Designing a helical minibinder for a Micrarchaeota nucleotidyltransferase domain

The surface this binder covers is a helix, a neighbouring strand and nearby loops on a nucleotidyltransferase domain-containing protein from a Micrarchaeota archaeon. The binder is an 84-residue helical miniprotein. All structures and outcomes here come from computer prediction, with no laboratory measurement behind them.

Target sequence: MGEKQTKEAVKMLRTFYRKITKKFRITNIFLVGSCARGEALKSHSDIDAIVISDDFKDMKPIFRIRELVKFWDWSTGIDLIPLTKEEFERKKKGINILSAMMKEGYIKIV

Starting binder sequence: SDEKAEELLERYIELLRKILREMEGESQRKLRNFARQLIKYLREEMKEQGFSEEDFEEAREELVKHYEEVAEELKEKAERRRAQ

This is the structural model for those sequences.
Amino acid sequence: MGEKQTKEAVKMLRTFYRKITKKFRITNIFLVGSCARGEALKSHSDIDAIVISDDFKDMKPIFRIRELVKFWDWSTGIDLIPLTKEEFERKKKGINILSAMMKEGYIKIV
Amino acid sequence: SDEKAEELLERYIELLRKILREMEGESQRKLRNFARQLIKYLREEMKEQGFSEEDFEEAREELVKHYEEVAEELKEKAERRRAQ
């Protein structure tokens, strides 16, 4: 029973998208993890989100996180997975945590 | 080894302190969110190098101390600027 938390996560991520498009050209945002599967139990469950932008090409992953968290204004925690399109496609095809999360269920925010 | 764990931890401490100071002006919540994600990166890298969860917990405790120090420093700076 986490349908309410899922709907709230989707709304937060849509607003987050509008904020970050002022700085980054966003290809996609996918909600993954328990919120995507409707299994988040309480408010304050962390949100897992894949954020795809080719503007990340020259940035090491931790610096991508630094920039994105500046736009996260909710008390709910977020776990960001910021990738270029090439990185996303490569990981999606492989055997790894990202491909497993995508197979288990996701919601396309954009 | 202990030397490899310490070298890795020192790199993460340096990254943490540098990036938090670059985030001067951001809310305490955003600093905490960043630090939490950096700690996750440390855990994954330690796991990849064969370190135990106990080794990670020791390193995490040290990294958290550095986070608290810098976050408090930045909080105090913000309070002084607001008071002027």

Each mutant is made from and compared with the reference, the best design so far. All changes are in the binder.

What happens with p.Leu38Ile? Leu38, in the binder's second helix, rests against target Ile62. The mutant ranks worse. Ile38 keeps that contact and binder Phe34 gains one with target Ile65, but binder Tyr41 loses touch with Ile62. Branching closer to the backbone may disturb the fit around this hydrophobic spot.

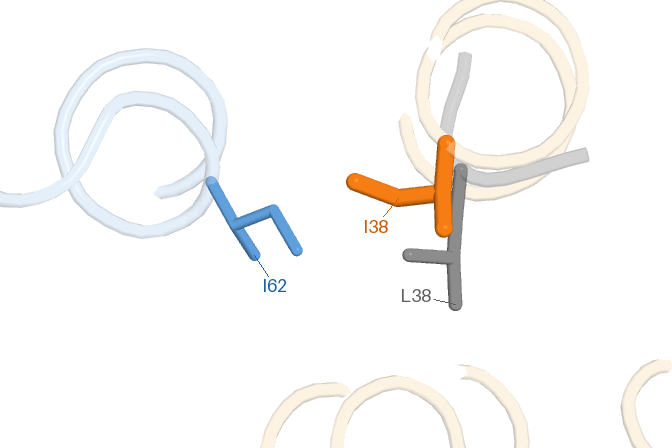
The p.Leu38Ile change beside target Ile62, with the old side chain in gray, the new one in orange and the target in blue. Throughout, dashed lines are the polar contacts of just the one model drawn; the text counts only contacts that most of the models share.

What does p.Glu68Arg do? Glu68 lies in the binder's third helix and has no steady contact with the target. Computed binding stays about the same, and the reference stands. Arg68 has no lasting partner either, so the charge reversal probably falls too far from the interface to matter.

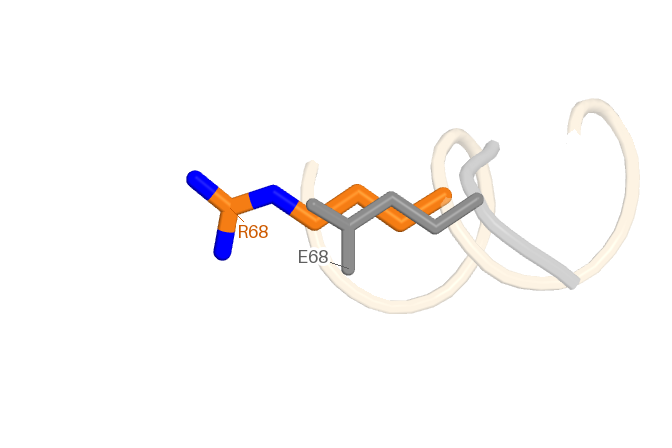
The p.Glu68Arg change, with no target residue near enough to be drawn.

How do p.Met23Glu and p.Lys40Asn fare together? Met23, in the binder's first helix, lies against target Arg66, while Lys40, in the second, forms a salt bridge with target Asp79. The pair comes out far behind in the prediction, and the binder has no reliable placement. Losing a nonpolar contact, a charge pair or both could be responsible.

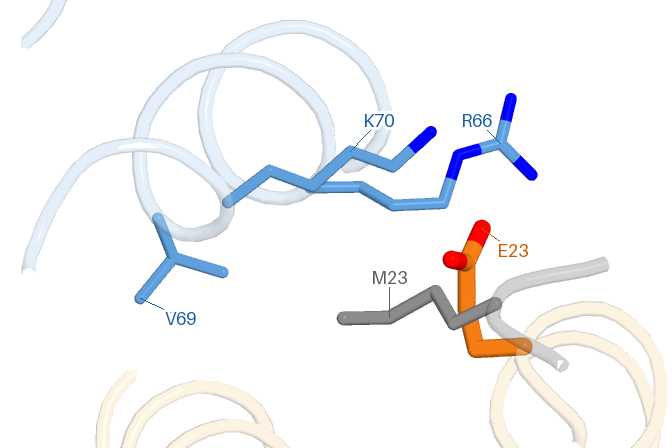
The p.Met23Glu change with target Arg66, Val69 and Lys70.

What is the effect of p.Ile19Thr? Ile19, in the binder's first helix, touches target Ile62, Phe63 and Arg66. This mutant is a poorer predicted binder. Thr19 reaches only Arg66, which suggests that the smaller, more polar side chain leaves the hydrophobic Ile62 and Phe63 poorly covered.

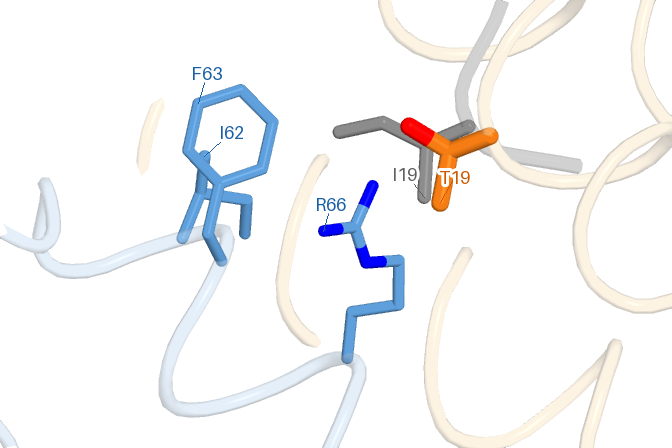
The p.Ile19Thr change with target Ile62, Phe63 and Arg66.

What about p.Lys30Asp? Lys30, in the binder's second helix, lies along target Lys70, hydrogen bonds to its backbone and forms a salt bridge with target Asp73. Computed binding goes down sharply. No dependable arrangement of the complex emerges, plausibly because a negative charge now faces Asp73 where a positive one paired with it.

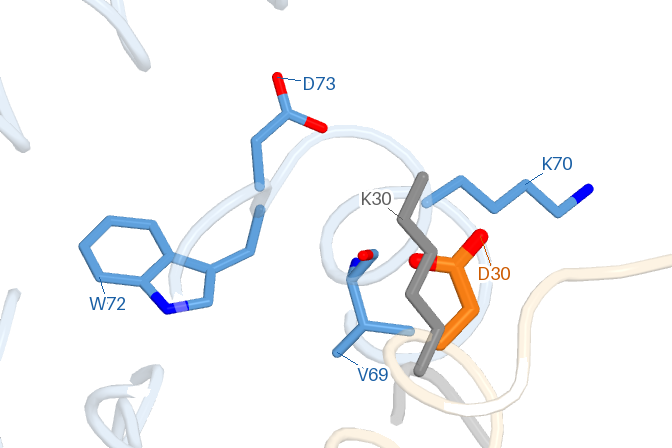
The p.Lys30Asp change with target Val69, Lys70, Trp72 and Asp73.

How does p.Glu26Arg compare? Glu26 sits in the loop between the binder's first two helices, against target Lys70. The mutant ranks far worse, and its position on the target is uncertain. Repulsion between the new arginine and Lys70 is a likely cause.

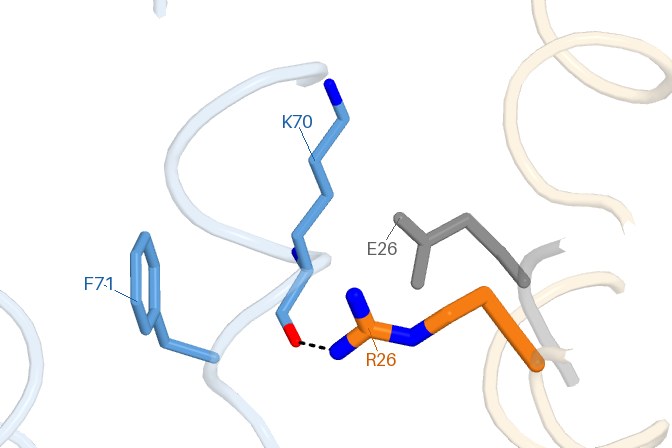
The p.Glu26Arg change with target Lys70 and Phe71.

What follows from p.Arg36Leu? Arg36, in the binder's second helix, forms salt bridges with target Asp46 and Asp79 and a hydrogen bond to the backbone of target Ile78. The mutant is expected to be a weaker binder. Leu36 makes no steady contact. Binder Lys40 picks up a bridge to Asp46 and binder Phe34 reaches target Ile65, but these apparently cannot replace the arginine's polar network.

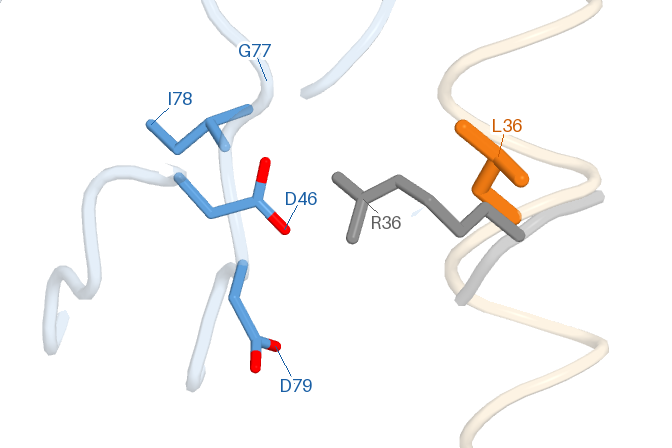
The p.Arg36Leu change with target Asp46, Gly77, Ile78 and Asp79.

What if p.Arg36Trp is combined with p.Leu38Lys? In the reference, binder Arg36 pairs with the target's Asp46 and Asp79, and binder Leu38 touches its Ile62. This mutant falls far behind in the prediction, which cannot place it with confidence. It takes a positive charge away from an acidic patch and puts one beside a hydrophobic residue. Either could hurt, and their shares are unknown.

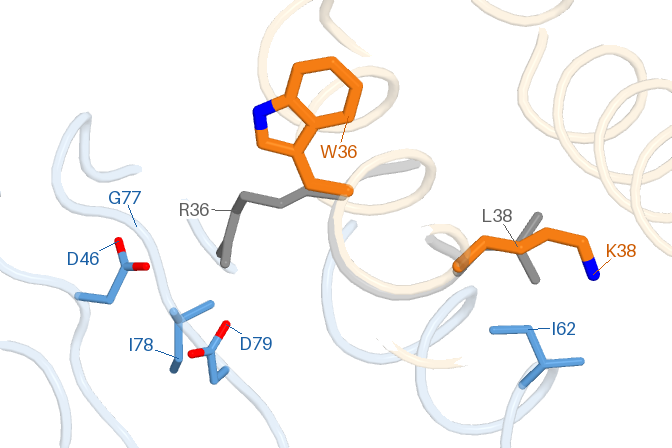
The p.Arg36Trp and p.Leu38Lys changes laid onto the earlier design's pose, with target Asp46, Ile62, Gly77, Ile78 and Asp79.

And p.Arg36Thr? This puts a small polar side chain in place of the binder arginine that reaches target Asp46, Asp79 and the Ile78 backbone. Computed binding goes down. Like leucine, threonine finds no stable partner here, so the site seems to need arginine's length and charge, beyond polarity alone.

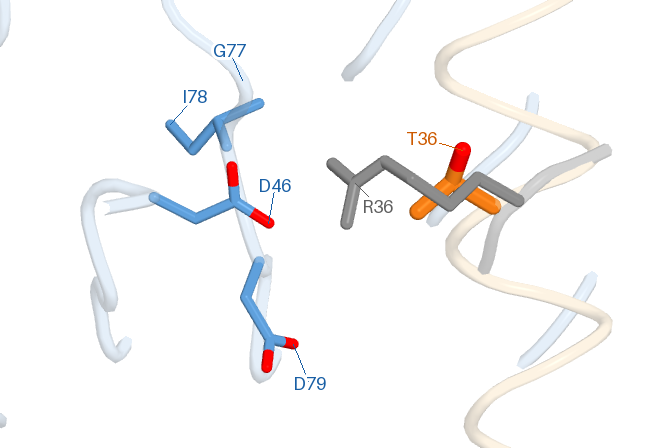
The p.Arg36Thr change with target Asp46, Gly77, Ile78 and Asp79.

What does p.Gln37Asn bring? Gln37, in the binder's second helix, touches target Ile65 and hydrogen bonds to the backbone of the target strand at Ile78 and Leu80. The mutant comes out ahead in the prediction and becomes the reference. Asn37 keeps all these contacts. Binder Phe34 now meets Ile65 and binder Lys40 leans on target Asp79, though binder Tyr41 loses target Ile62. The shorter amide may let the helix sit more snugly against the strand.

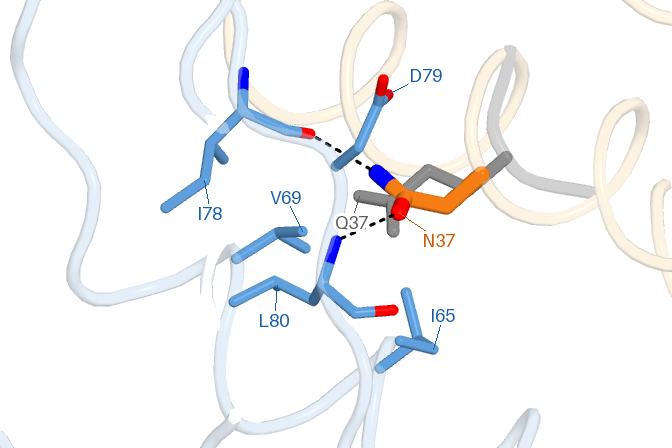
The p.Gln37Asn change with target Ile65, Val69, Ile78, Asp79 and Leu80.

How does p.Glu22Trp fare? Glu22, in the binder's first helix, forms a salt bridge with target Arg66. The result is a much poorer predicted binder, with no trustworthy docking position. Tryptophan cannot supply the negative charge, and its bulk may also crowd the site.

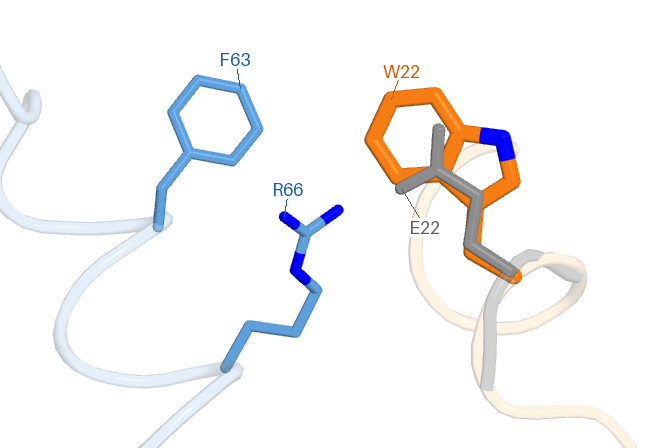
The p.Glu22Trp change with target Phe63 and Arg66.

What happens when p.Glu22Asn accompanies p.Glu26Phe? These replace the binder glutamates that pair with target Arg66 and rest on target Lys70, respectively. The mutant ranks far worse. Asn22 only grazes Arg66, while Phe26 still lies on Lys70. Binder Arg36 gains contact with target Gly77, but binder Arg29 loses a hydrogen bond to the target's Asp73 backbone and binder Asn33 leaves target Val69. The missing salt bridge is a suspect, as with Trp22, although the two changes cannot be separated.

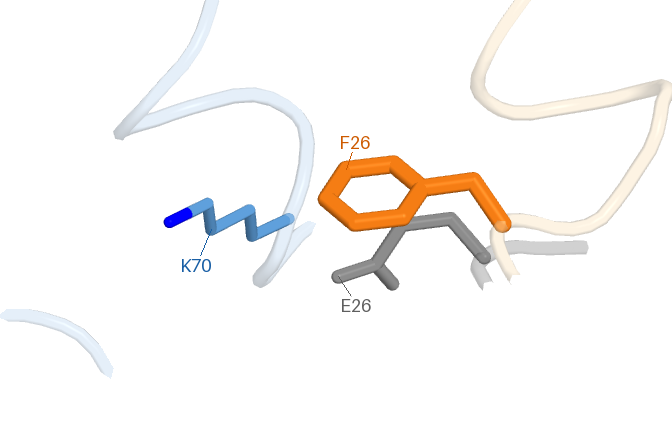
The p.Glu26Phe change with target Lys70.

What is the effect of p.Lys30Tyr? Binder Lys30 contacts target Lys70 and its backbone, and pairs with target Asp73. The mutant is expected to be a much weaker binder. Tyr30 preserves the Lys70 contacts but offers Asp73 only a hydrogen bond, while binder Glu26 loses Lys70 and binder Arg29 loses target Ser75. Taken with the aspartate mutant, this suggests that position 30 needs its positive charge.

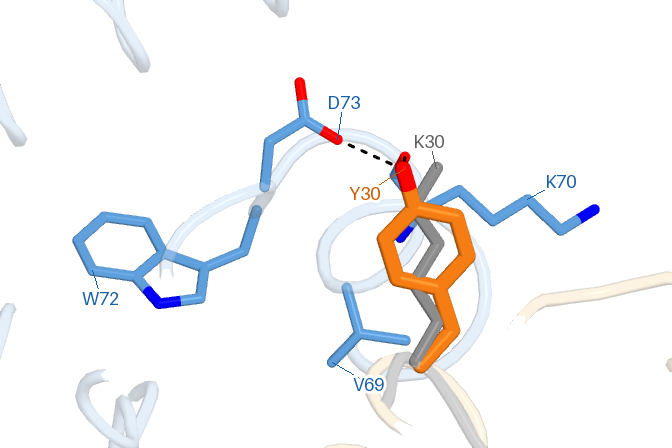
The p.Lys30Tyr change with target Val69, Lys70, Trp72 and Asp73.

Where does p.Glu26Leu land? Glu26 is the binder loop residue lying against target Lys70. Computed binding goes up, and the change joins Asn37 in the reference. Leu26 still touches Lys70, although binder Arg29 and Lys30 lose their hydrogen bonds to the backbone of target Asp73 and Lys70, respectively. The contacts do not explain the gain. Perhaps leucine suits the hydrocarbon stem of the target lysine while avoiding the repulsion arginine would bring.

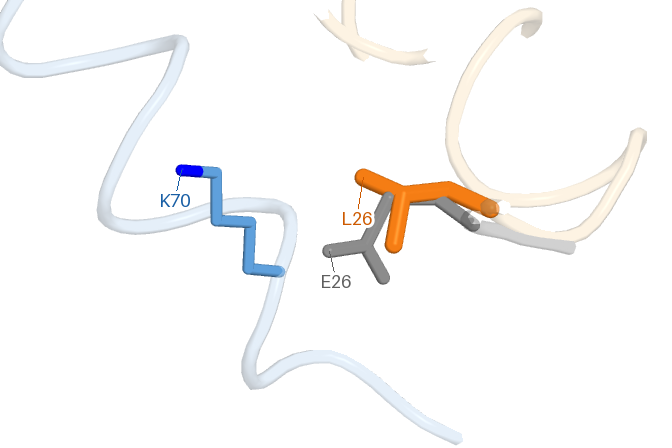
The p.Glu26Leu change with target Lys70.

What about p.Arg29Ser? Arg29, early in the binder's second helix, touches target Ser75 in the current reference. The mutant ranks better and is carried forward. Ser29 merely brushes target Trp74 and Ser75. Binder Asn33 and Arg36 gain hydrogen bonds to the backbone of target Thr76 and Ile78, respectively, while binder Met23, Leu26 and Asn33 lose contact with target Arg66, Lys70 and Val69. Removing a long side chain may let the helix shift toward the strand.

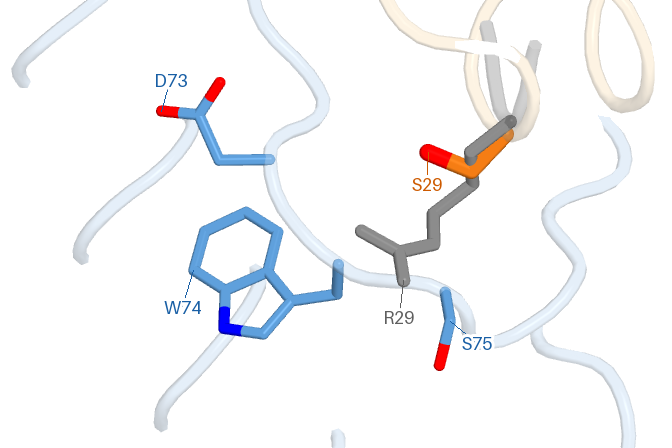
The p.Arg29Ser change with target Asp73, Trp74 and Ser75.

How do p.Asn37Ser and p.Leu38Trp do as a pair? Binder Asn37 touches target Ile65 and bonds to the Ile78 and Leu80 backbone, while binder Leu38 rests on target Ile62. The mutant is a better predicted binder, and both changes enter the reference. Ser37 keeps those contacts and also nestles against Leu80, and Trp38 spans Ile62 and Ile65. Binder Lys30 and Phe34 reach target Val69, and binder Met23 regains target Arg66. The hydrogen bonds just gained by binder Asn33 and Arg36 disappear, as does Arg36's contact with target Gly77. A small residue beside a large aromatic one may fill this surface better, but neither can be credited alone.

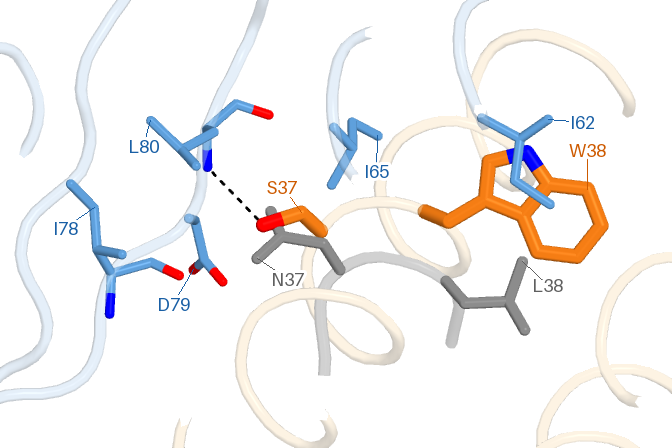
The p.Asn37Ser and p.Leu38Trp changes with target Ile62, Ile65, Ile78, Asp79 and Leu80.

What does p.Glu45Ala do? Glu45, farther along the binder's second helix, has no lasting contact with the target. The mutant comes out about level in the prediction and is not kept. Ala45 has no steady contact either, so this position seems to contribute little.

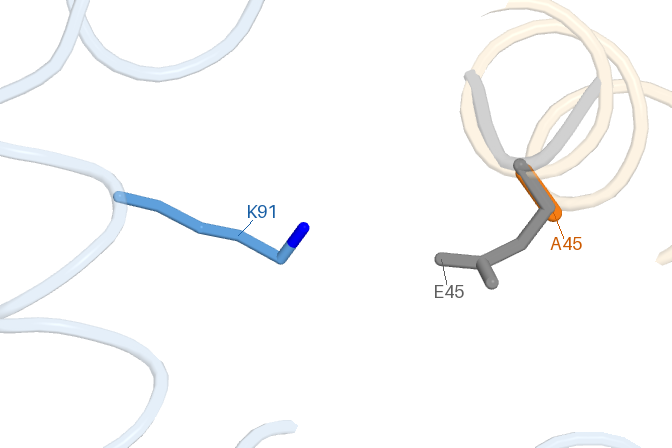
The p.Glu45Ala change with target Lys91.

Which design is best overall? It is the one carrying p.Glu26Leu, p.Arg29Ser, p.Gln37Ser (by way of asparagine) and p.Leu38Trp. It ranks far better than the starting design, and its interface is predicted with confidence.

Final binder sequence: SDEKAEELLERYIELLRKILREMEGLSQSKLRNFARSWIKYLREEMKEQGFSEEDFEEAREELVKHYEEVAEELKEKAERRRAQ

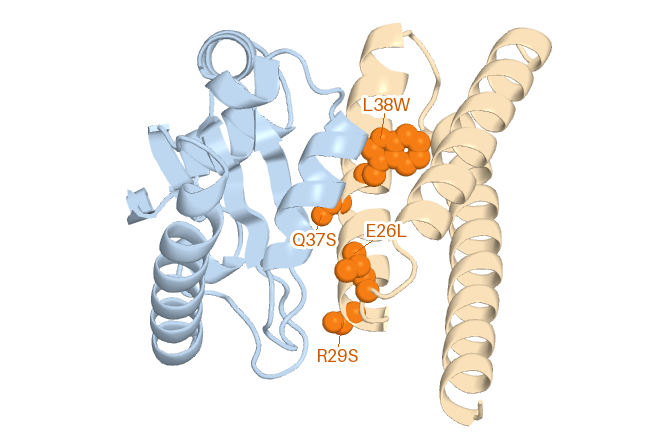
The whole final complex, with the target in pale blue, the binder in pale orange and the side chains that differ from the start as orange spheres.

What, then, does this target want from a binder? The predictions favor hydrophobic cover for the target helix around Ile62, Phe63, Ile65 and Val69, supplied by binder Leu15, Ile19, Phe34 and Trp38, with Tyr41 on target Pro61. Beside the target strand, they favor a short polar residue at binder position 37 that bonds to the Ile78 and Leu80 backbone, either asparagine or serine paired with Trp38. They also favor leucine at binder position 26 and a small serine at 29.

Around this core, the predictions favor matched charges: binder Glu22 with target Arg66, Lys30 with target Asp73, and Arg36 with target Asp46 and Asp79. Binder Lys40 also pairs with target Asp48 and Asp79, and binder Glu48 with target Lys91, though neither is tested alone. The changes to avoid, by these predictions, are removing the charge at binder position 22, 30 or 36, placing arginine at 26, and using threonine at 19 or isoleucine at 38.